Client: The target is a polyhydroxyalkanoic acid system protein from unclassified Planctomycetaceae, possibly just one domain of it.

Its sequence is: MPTIEVSADHQLSATEAAEKLRLFGEKMKEKHGDEVDMIEERWQDHRLDFSLAAKGVTINGELVVTDDHALVRCRLPFAAMLFRGRIERDIQNTLRDALAGTS

The starting binder, an 89-residue minibinder, is: DDEEEEREKRRKKNMKIAKKLVWYLYKKDKKEFFKDARDNLKYLKEEVKKEDDDDYKFFYKFYKKLLKKVKKVAKKEGGYDEEEEEEED

Backbone model:
């Protein structure tokens, strides 16, 4: 199954970054709950294992947060790889927005 | 064998979903769609070279065909037409 890896640097501790990303995810679920179904979400320390469905596409993956980086790895079906660049860009922007501390 | 048949059924199902997504994203933002499509074609072309994987070959051919259809519709709508003519070769 094809995979995407996207990372973003940050100036926080892993604990601070993970908390900001967790809070951002909760906000996005409230805002976009009609468009995206979160099938599974499991936080353990600085790692999130997730599964979500949007527009008939199921995405599985993980987010790993360290003191220097946040790394997202997604396993995508065939249909989603046709939009790899957009998905990577959206993930990158999401990580940067969440970790910048501005909302 | 039987596993290969199931793989083909999943592939066909995914291609139907991909068609719907392509038309949805095209209608949502035509300029960004074509910019992303060009980058995605480059990515798939490189993966076909690296992976020697039949799935990537199928995706590349399928995506190229689908994009040609979307380009024809875009020409009729006047959204993106003249710059694409040079790439038909």
């Amino acid at each position: 199954m094809p995979t995407i890896e996207v990372s973003a640097d940050h100036q926080l501790s892993a604990t601070e970054a993970a908390e900001k990303l967790r809070l951002f995810g909760e906000k996005m679920k409230e805002k976009h709950g009609d468009e995206v179904d979160m099938i599974e979400e499991r936080w353990q320390d600085h790692r999130l294992d997730f599964s979500l469905a949007a527009k008939g596409v199921t995405i599985n993956g993980e987010l790993v947060v360290t003191d220097d980086h946040a790394l997202v790895r997604c396993r995508l079906p065939f249909a989603a790889m046709l939009f790899r660049g957009r998905i990577e860009r959206d993930i990158q922007n999401t990580l940067r927005d969440a970790l910048a501390g501005t909302s | 064998d039987d596993e290969e048949e199931e793989r083909e059924k999943r592939r066909k199902k995914n291609m139907k979903i991909a068609k719907k997504l392509v038309w949805y994203l095209y209608k949502k933002d035509k300029k960004e769609f074509f910019k992303d499509a060009r980058d995605n074609l480059k990515y798939l072309k490189e993966e076909v070279k690296k992976e020697d994987d039949d799935d990537y070959k199928f995706f590349y051919k399928f995506y190229k065909k689908l994009l040609k259809k979307v380009k024809k519709v875009a020409k009729k709508e006047g959204g993106y037409d003249e710059e694409e003519e040079e790439e038909e070769d």

Where is the site?

Consultant: It centres on the target's stretch from Phe78 to Arg89, mostly helical, with Leu82 and Phe83 in a loop. Lys55 to Val57 and the target's N-terminus complete it. All structures and binding effects here are computed rather than observed. Each round is compared with the reference, the best design so far.

Client: Does p.Asn40His/p.Phe59Lys strengthen the binder's hold?

Consultant: No, predicted binding weakens. The binder's Asn40, in helix 2, hydrogen-bonds to the target backbone at Leu82, Arg84 and Gly85, while Phe59, in helix 3, rests against target Phe78. The variant has no reliable pose. A bulkier histidine or a charge beside that ring could each be responsible.

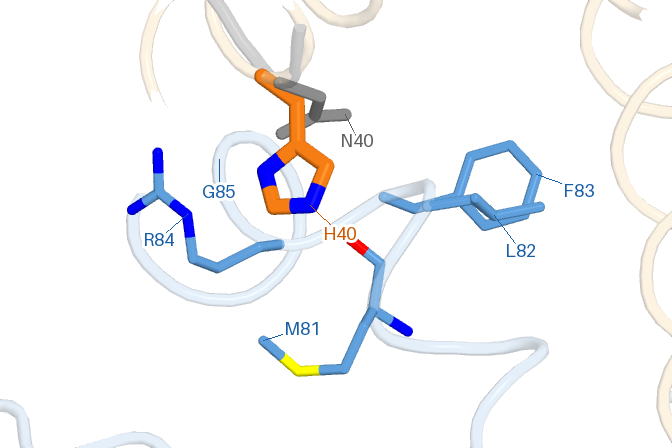
p.Asn40His overlaid on the earlier pose beside target Met81 to Gly85, with the old side chain gray, the new one orange and target residues blue. These views use one predicted model apiece and draw its polar contacts as dashes; the text follows the consensus of the predictions, so the two can differ.

Client: Rate p.Asn14Gln: helps, hurts, or neutral?

Consultant: It helps greatly in the prediction, and becomes the reference. Asn14, in binder helix 1, leans on target Phe78, whereas glutamine hydrogen-bonds to the backbone of target Ala79. The extra methylene probably brings the amide within reach. The binder's Glu32 also gains a salt bridge to target Arg86.

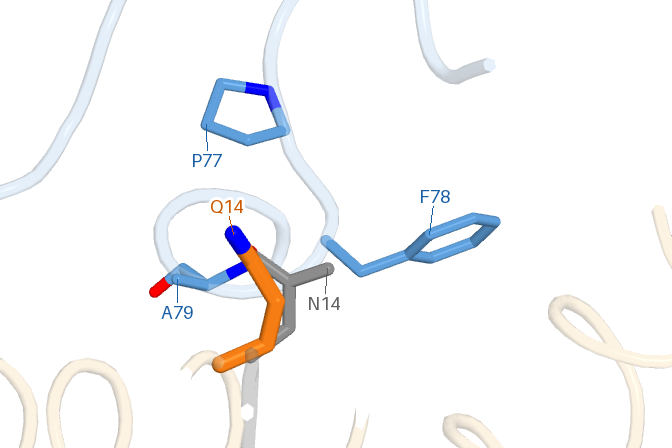
p.Asn14Gln with target Pro77, Phe78 and Ala79.

Client: Would p.Lys35Glu hurt the grip?

Consultant: No, binding should hold steady in the model. Neither side chain at this helix 2 position keeps contact with the target, which may be why reversing the charge matters little. The reference stays.

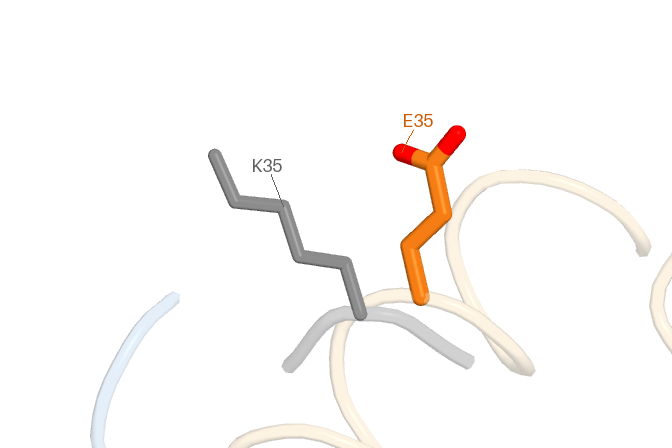
p.Lys35Glu, with no target residue close enough to draw.

Client: Does p.Ala37Thr/p.Tyr63Arg weaken or strengthen the grip?

Consultant: It weakens it severely, by prediction. The binder's Ala37, in helix 2, touches target Leu82. Tyr63, in helix 3, lies against target Phe78 and Leu82 and hydrogen-bonds to the backbone of Phe78 and Ala79. No dependable pose remains. Threonine may crowd the leucine, or arginine may suit this oily patch poorly.

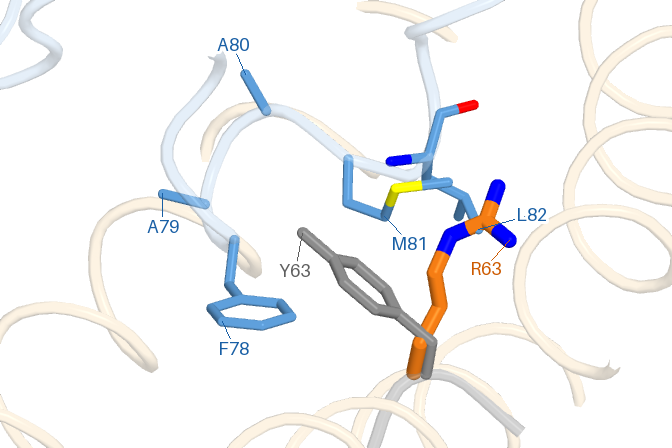
p.Tyr63Arg overlaid on the earlier pose beside target Phe78 to Leu82.

Client: Would replacing the reference with p.Asp36Ile/p.Tyr56Leu improve our hit?

Consultant: No, it's a predicted setback. In helix 2, Asp36 gives up its salt bridge to target Arg89, and isoleucine settles against target Phe83 and Arg86. In helix 3, Tyr56 loses a hydrogen bond to the target's Met1 backbone and contact with Pro2 and Phe78; leucine meets target Met81 instead. The new nonpolar contacts apparently don't repay those losses.

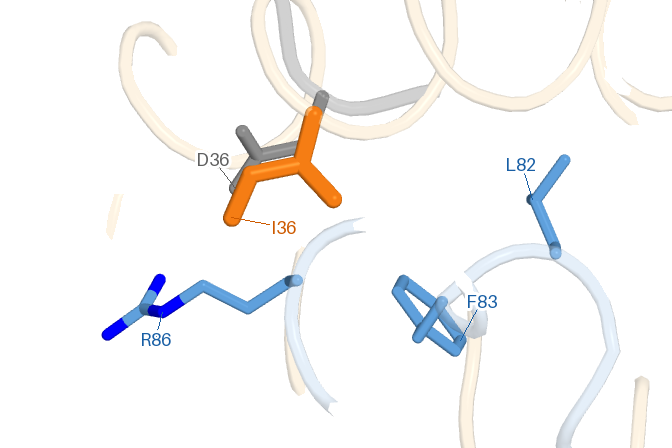
p.Asp36Ile with target Leu82, Phe83 and Arg86, the old binder overlaid on the new pose.

Client: I'm worried p.Asn40Val/p.Tyr63Ala might wreck binding. Should I be?

Consultant: Yes, binding is predicted to worsen sharply. Valine still touches target Met81 and Leu82, but alanine only grazes Leu82, and both positions lose their hydrogen bonds to the target backbone. Removing the large ring plausibly leaves a gap, though the two swaps can't be separated.

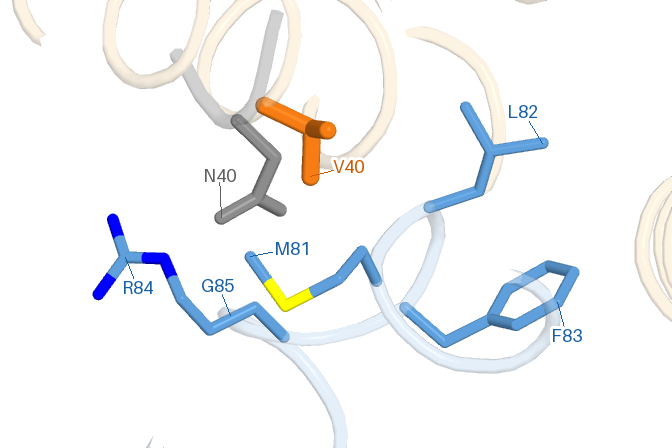
p.Asn40Val with target Met81 to Gly85.

Client: Does p.Phe33Tyr/p.Phe59Asn strengthen the hold?

Consultant: No, predicted binding gets much weaker. The binder's Phe33, in helix 2, sits against target Phe83, and Phe59 against target Phe78. The variant finds no trustworthy pose. Both swaps bring polar groups to ring-against-ring contacts, where shedding water could be costly.

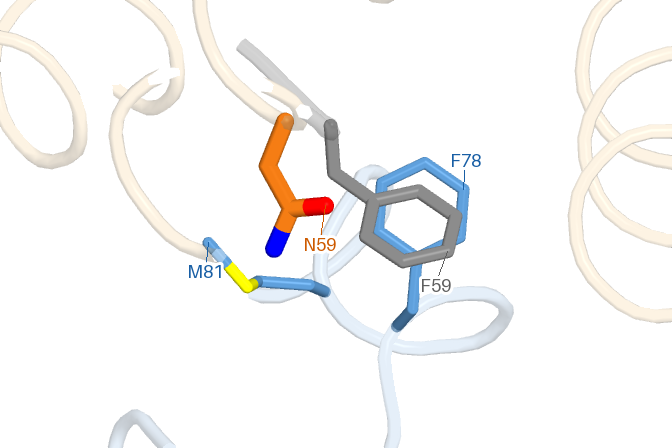
p.Phe59Asn with target Phe78 and Met81.

Client: Rate p.Leu25Ala/p.Asp39Glu: helps, hurts, or neutral?

Consultant: It helps in the model, and both swaps join the reference. Alanine in helix 1 keeps leucine's contact with target Phe83. In helix 2, Asp39 has no lasting partner, but the longer glutamate forms a salt bridge with target Arg89. That may explain the gain, although neither swap is seen alone, and binder Glu32 loses its bridge to target Arg86.

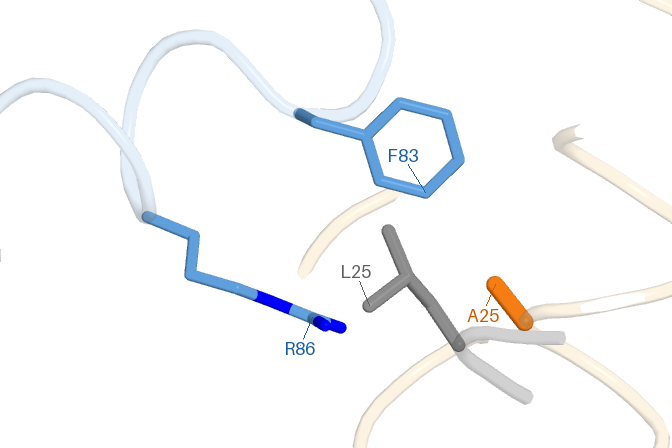
p.Leu25Ala with target Phe83 and Arg86.

Client: Would p.Asn40Gly/p.Tyr63Phe hurt the grip?

Consultant: No, computed binding holds steady, and the reference stays. Glycine merely brushes target Met81 and Leu82, while phenylalanine lies against target Ala79 and Leu82. Both positions lose their hydrogen bonds, so those look dispensable here. Keeping a ring at 63 may matter more, though new contacts from binder Val22 and Phe33 to target Phe83, and Glu32's restored bridge, could be compensating.

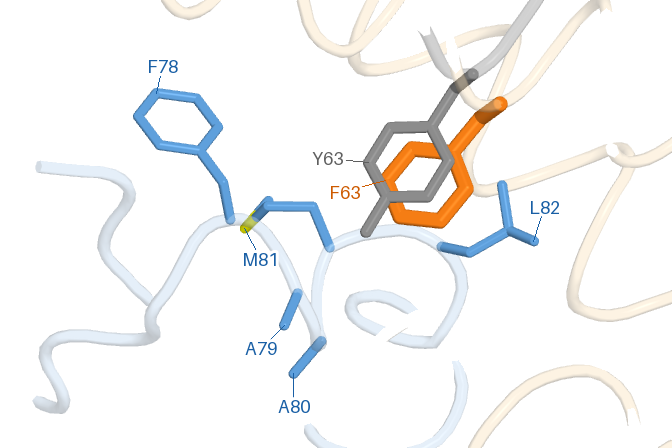
p.Tyr63Phe with target Phe78 to Leu82.

Client: Does p.Gly79Asn weaken or strengthen the grip?

Consultant: Neither, the predicted grip is essentially unchanged. This binder loop position has no persistent target contact with either residue. The binder's Glu39 loses its bridge to target Arg89 at no evident cost, which cautions against giving that bridge too much credit. The reference stays.

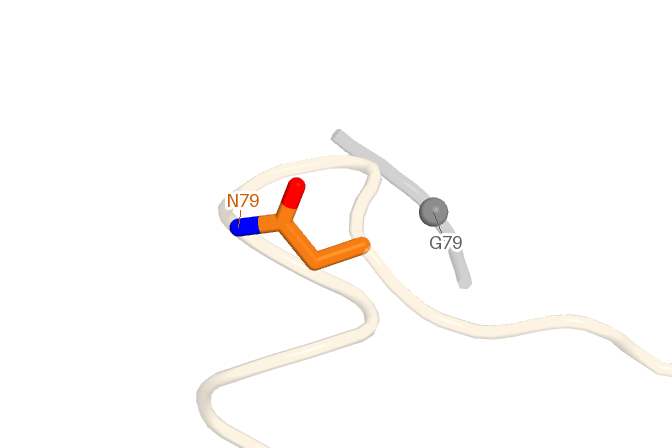
p.Gly79Asn, the old binder overlaid on the new pose, with no target residue close enough to draw.

Client: Would moving to p.Phe59Leu/p.Tyr63Ile improve our hit?

Consultant: No, it's a large predicted setback. Leucine still meets target Phe78, and isoleucine touches target Phe78, Ala79 and Leu82. But Tyr63's hydrogen bonds vanish, as do those from binder Gln14 to the target backbone. Aliphatic side chains seem unable to stand in for this pair of flat rings.

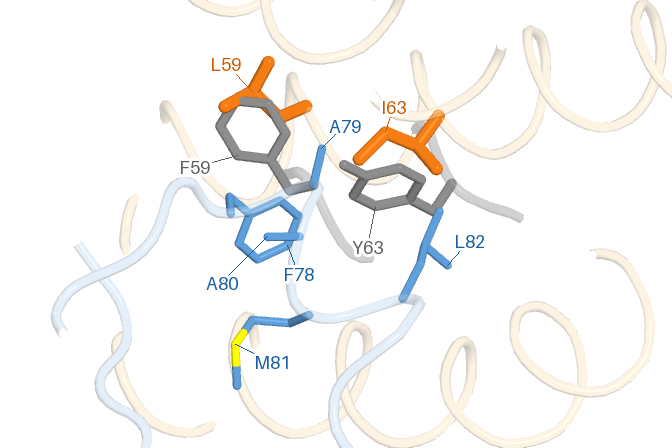
p.Phe59Leu/p.Tyr63Ile with target Phe78 to Leu82.

Client: Should I worry that p.Asp55Leu might wreck binding?

Consultant: Yes, binding is predicted to fall steeply. Both side chains at this helix 3 position touch target Phe78, and neighbouring binder Tyr56 loses its hydrogen bond to target Met1. That bond also disappears harmlessly with p.Asn40Gly/p.Tyr63Phe, so the contacts don't explain the drop.

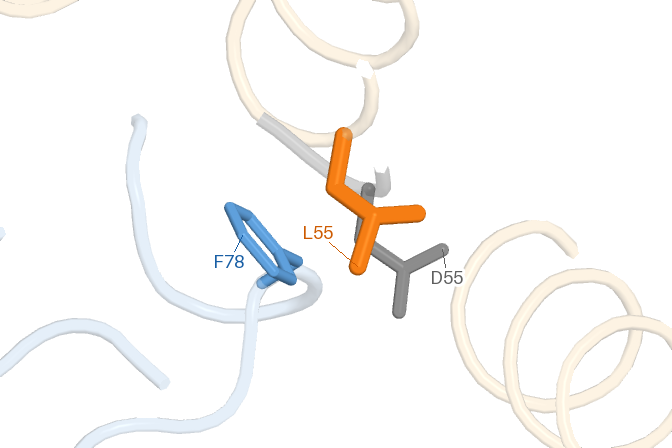
p.Asp55Leu with target Phe78.

Client: Does p.Leu41Ala/p.Asp55Phe strengthen the hold?

Consultant: No, modelled binding is far weaker. The binder's Leu41, in helix 2, only skims target Leu82, Asp55 adjoins target Phe78, and the variant has no credible pose. This fits a dislike of hydrophobic replacements at 55, though trimming Leu41 could also loosen the binder's fold.

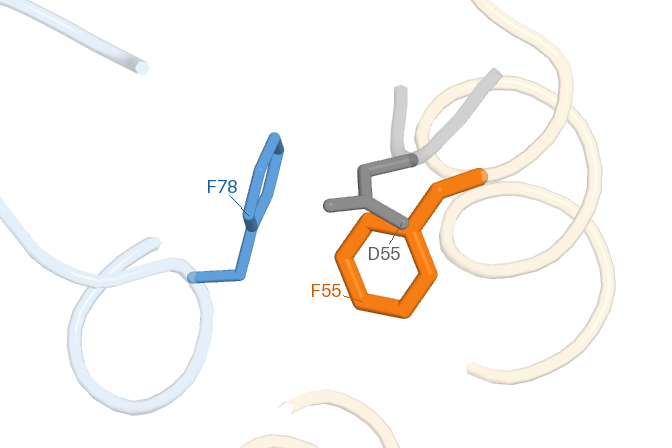
p.Asp55Phe overlaid on the earlier pose beside target Phe78.

Client: Rate p.Asp1Ser/p.Lys35Glu: helps, hurts, or neutral?

Consultant: It helps, by prediction, and both swaps enter the reference. Neither the binder's N-terminal residue nor position 35 holds a target contact, before or after. Elsewhere, binder Glu32 regains its bridge to target Arg86, and binder Phe33 returns to target Phe83. Any effect seems indirect. Although p.Lys35Glu alone is neutral, that is on an earlier reference, so serine can't simply take the credit.

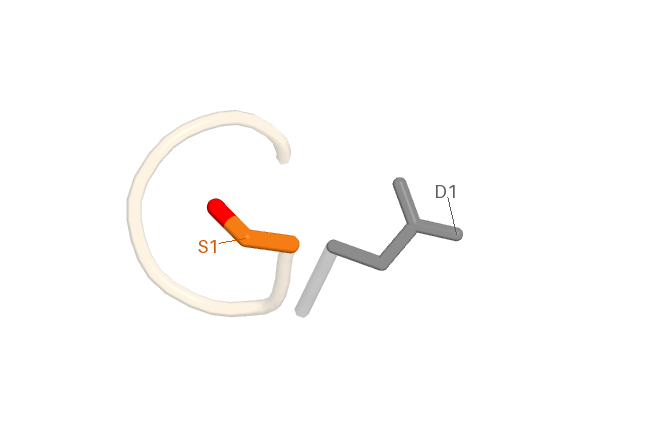
p.Asp1Ser, with no target residue close enough to draw.

Client: Would p.Glu6Ala/p.Lys65Arg hurt the grip?

Consultant: No, predicted binding stays level. These positions, in helices 1 and 3, stay clear of the target with either residue. Binder Phe33 slips off target Phe83 without apparent penalty. The reference stays.

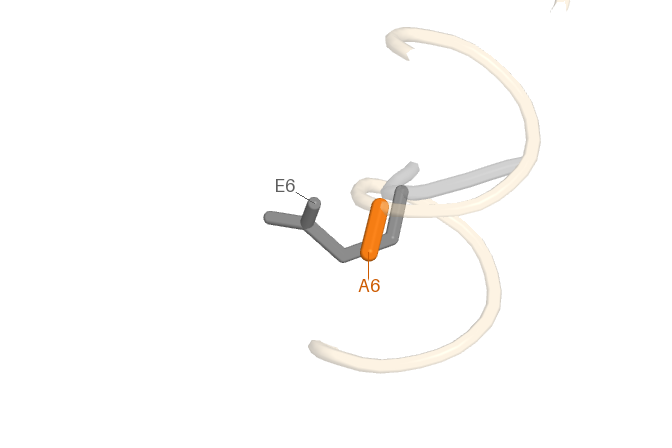
p.Glu6Ala, with no target residue close enough to draw.

Client: Does p.Ala18Tyr/p.Tyr63Val weaken or strengthen the grip?

Consultant: It weakens it greatly in the model. Ala18, in helix 1, touches target Ala79, and tyrosine there extends to Ala80. Valine at 63 keeps only target Leu82, and binder Gln14 loses its hydrogen bonds. Added bulk at 18 and the missing ring at 63 could each disturb the fit.

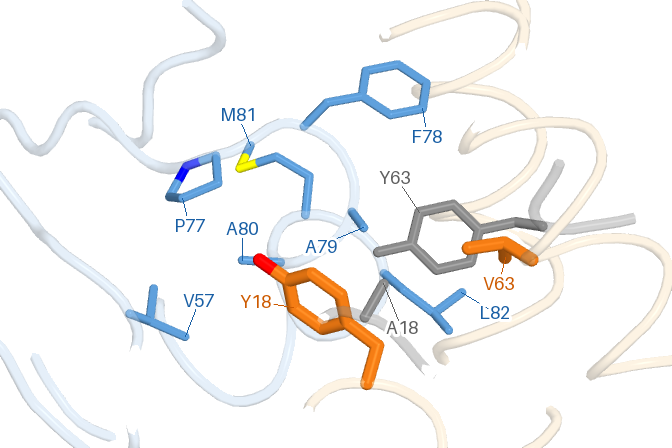
p.Ala18Tyr/p.Tyr63Val with target Val57 and Pro77 to Leu82.

Client: Would switching to p.Gln14Trp/p.Glu39His improve our hit?

Consultant: No, it's a major predicted setback. In the reference, Gln14 hydrogen-bonds to the target backbone at Phe78 and Ala79, and Glu39 pairs with target Arg89. The variant yields no convincing pose. Tryptophan is probably a poor substitute for the slim amide, and histidine lacks the negative charge.

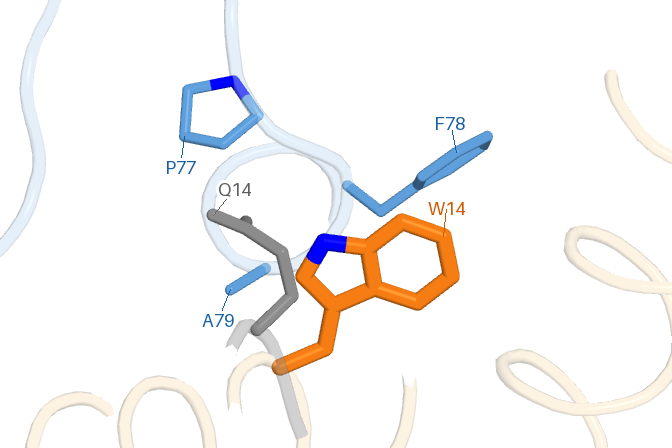
p.Gln14Trp with target Pro77, Phe78 and Ala79.

Client: I'm worried about p.Ile17Trp/p.Asn40Tyr. Should I be?

Consultant: Yes, predicted binding is much worse. Ile17, in helix 1, touches target Gly56 and Ala79; tryptophan keeps only Ala79. Tyrosine at 40 hydrogen-bonds to the target backbone at Phe78 instead of Leu82 and Gly85. Binder Leu21 and Tyr24 both leave target Lys55, suggesting the added bulk shifts the binder.

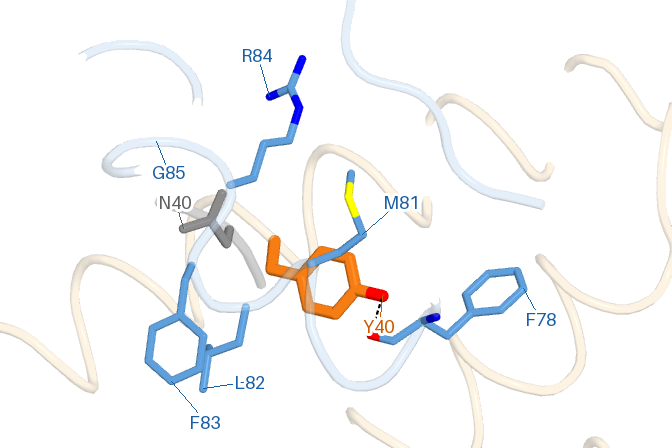
p.Asn40Tyr with target Phe78 and Met81 to Gly85.

Client: Which design comes out best?

Consultant: The one carrying p.Asp1Ser/p.Asn14Gln/p.Leu25Ala/p.Lys35Glu/p.Asp39Glu. It is predicted to bind far better than the start, with a confidently modelled interface.

Its sequence is: SDEEEEREKRRKKQMKIAKKLVWYAYKKDKKEFFEDARENLKYLKEEVKKEDDDDYKFFYKFYKKLLKKVKKVAKKEGGYDEEEEEEED

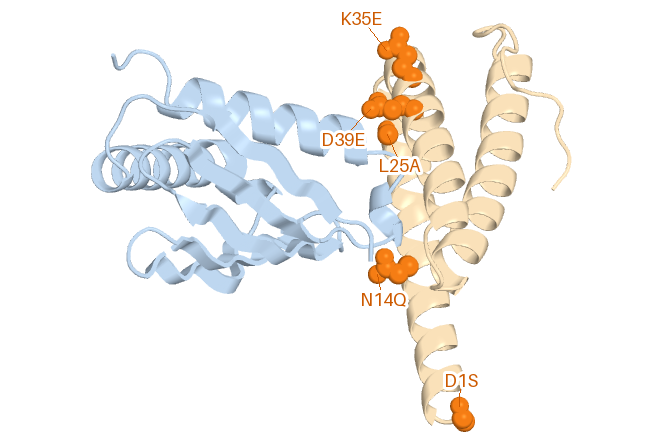
The final complex, target pale blue and binder pale orange, with side chains that differ from the start as orange spheres.

Client: So what does this target want from a binder?

Consultant: The predictions favor glutamine at binder position 14, reaching the target backbone at Phe78 and Ala79; that is the clearest single gain. They favor aromatic rings at binder 59 and 63 against target Phe78, Met81 and Leu82, with phenylalanine apparently tolerated at 63. Aspartate should stay at 55, and Tyr56 is best kept beside the target's N-terminus. Acidic residues at binder 32, 36 and 39 complement target Arg86 and Arg89, though individual bridges come and go. Binder Ile17, Ala18, Leu21 and Ala25 supply nonpolar contact across target Val57, Ala79 and Phe83, and position 40 accommodates asparagine or, alongside Phe63, glycine.

The predictions disfavor leucine at 55. On the weaker evidence of paired swaps, they also argue against phenylalanine there, removing the rings at 59 or 63, and placing bulky rings at 14, 17, 18 or 40.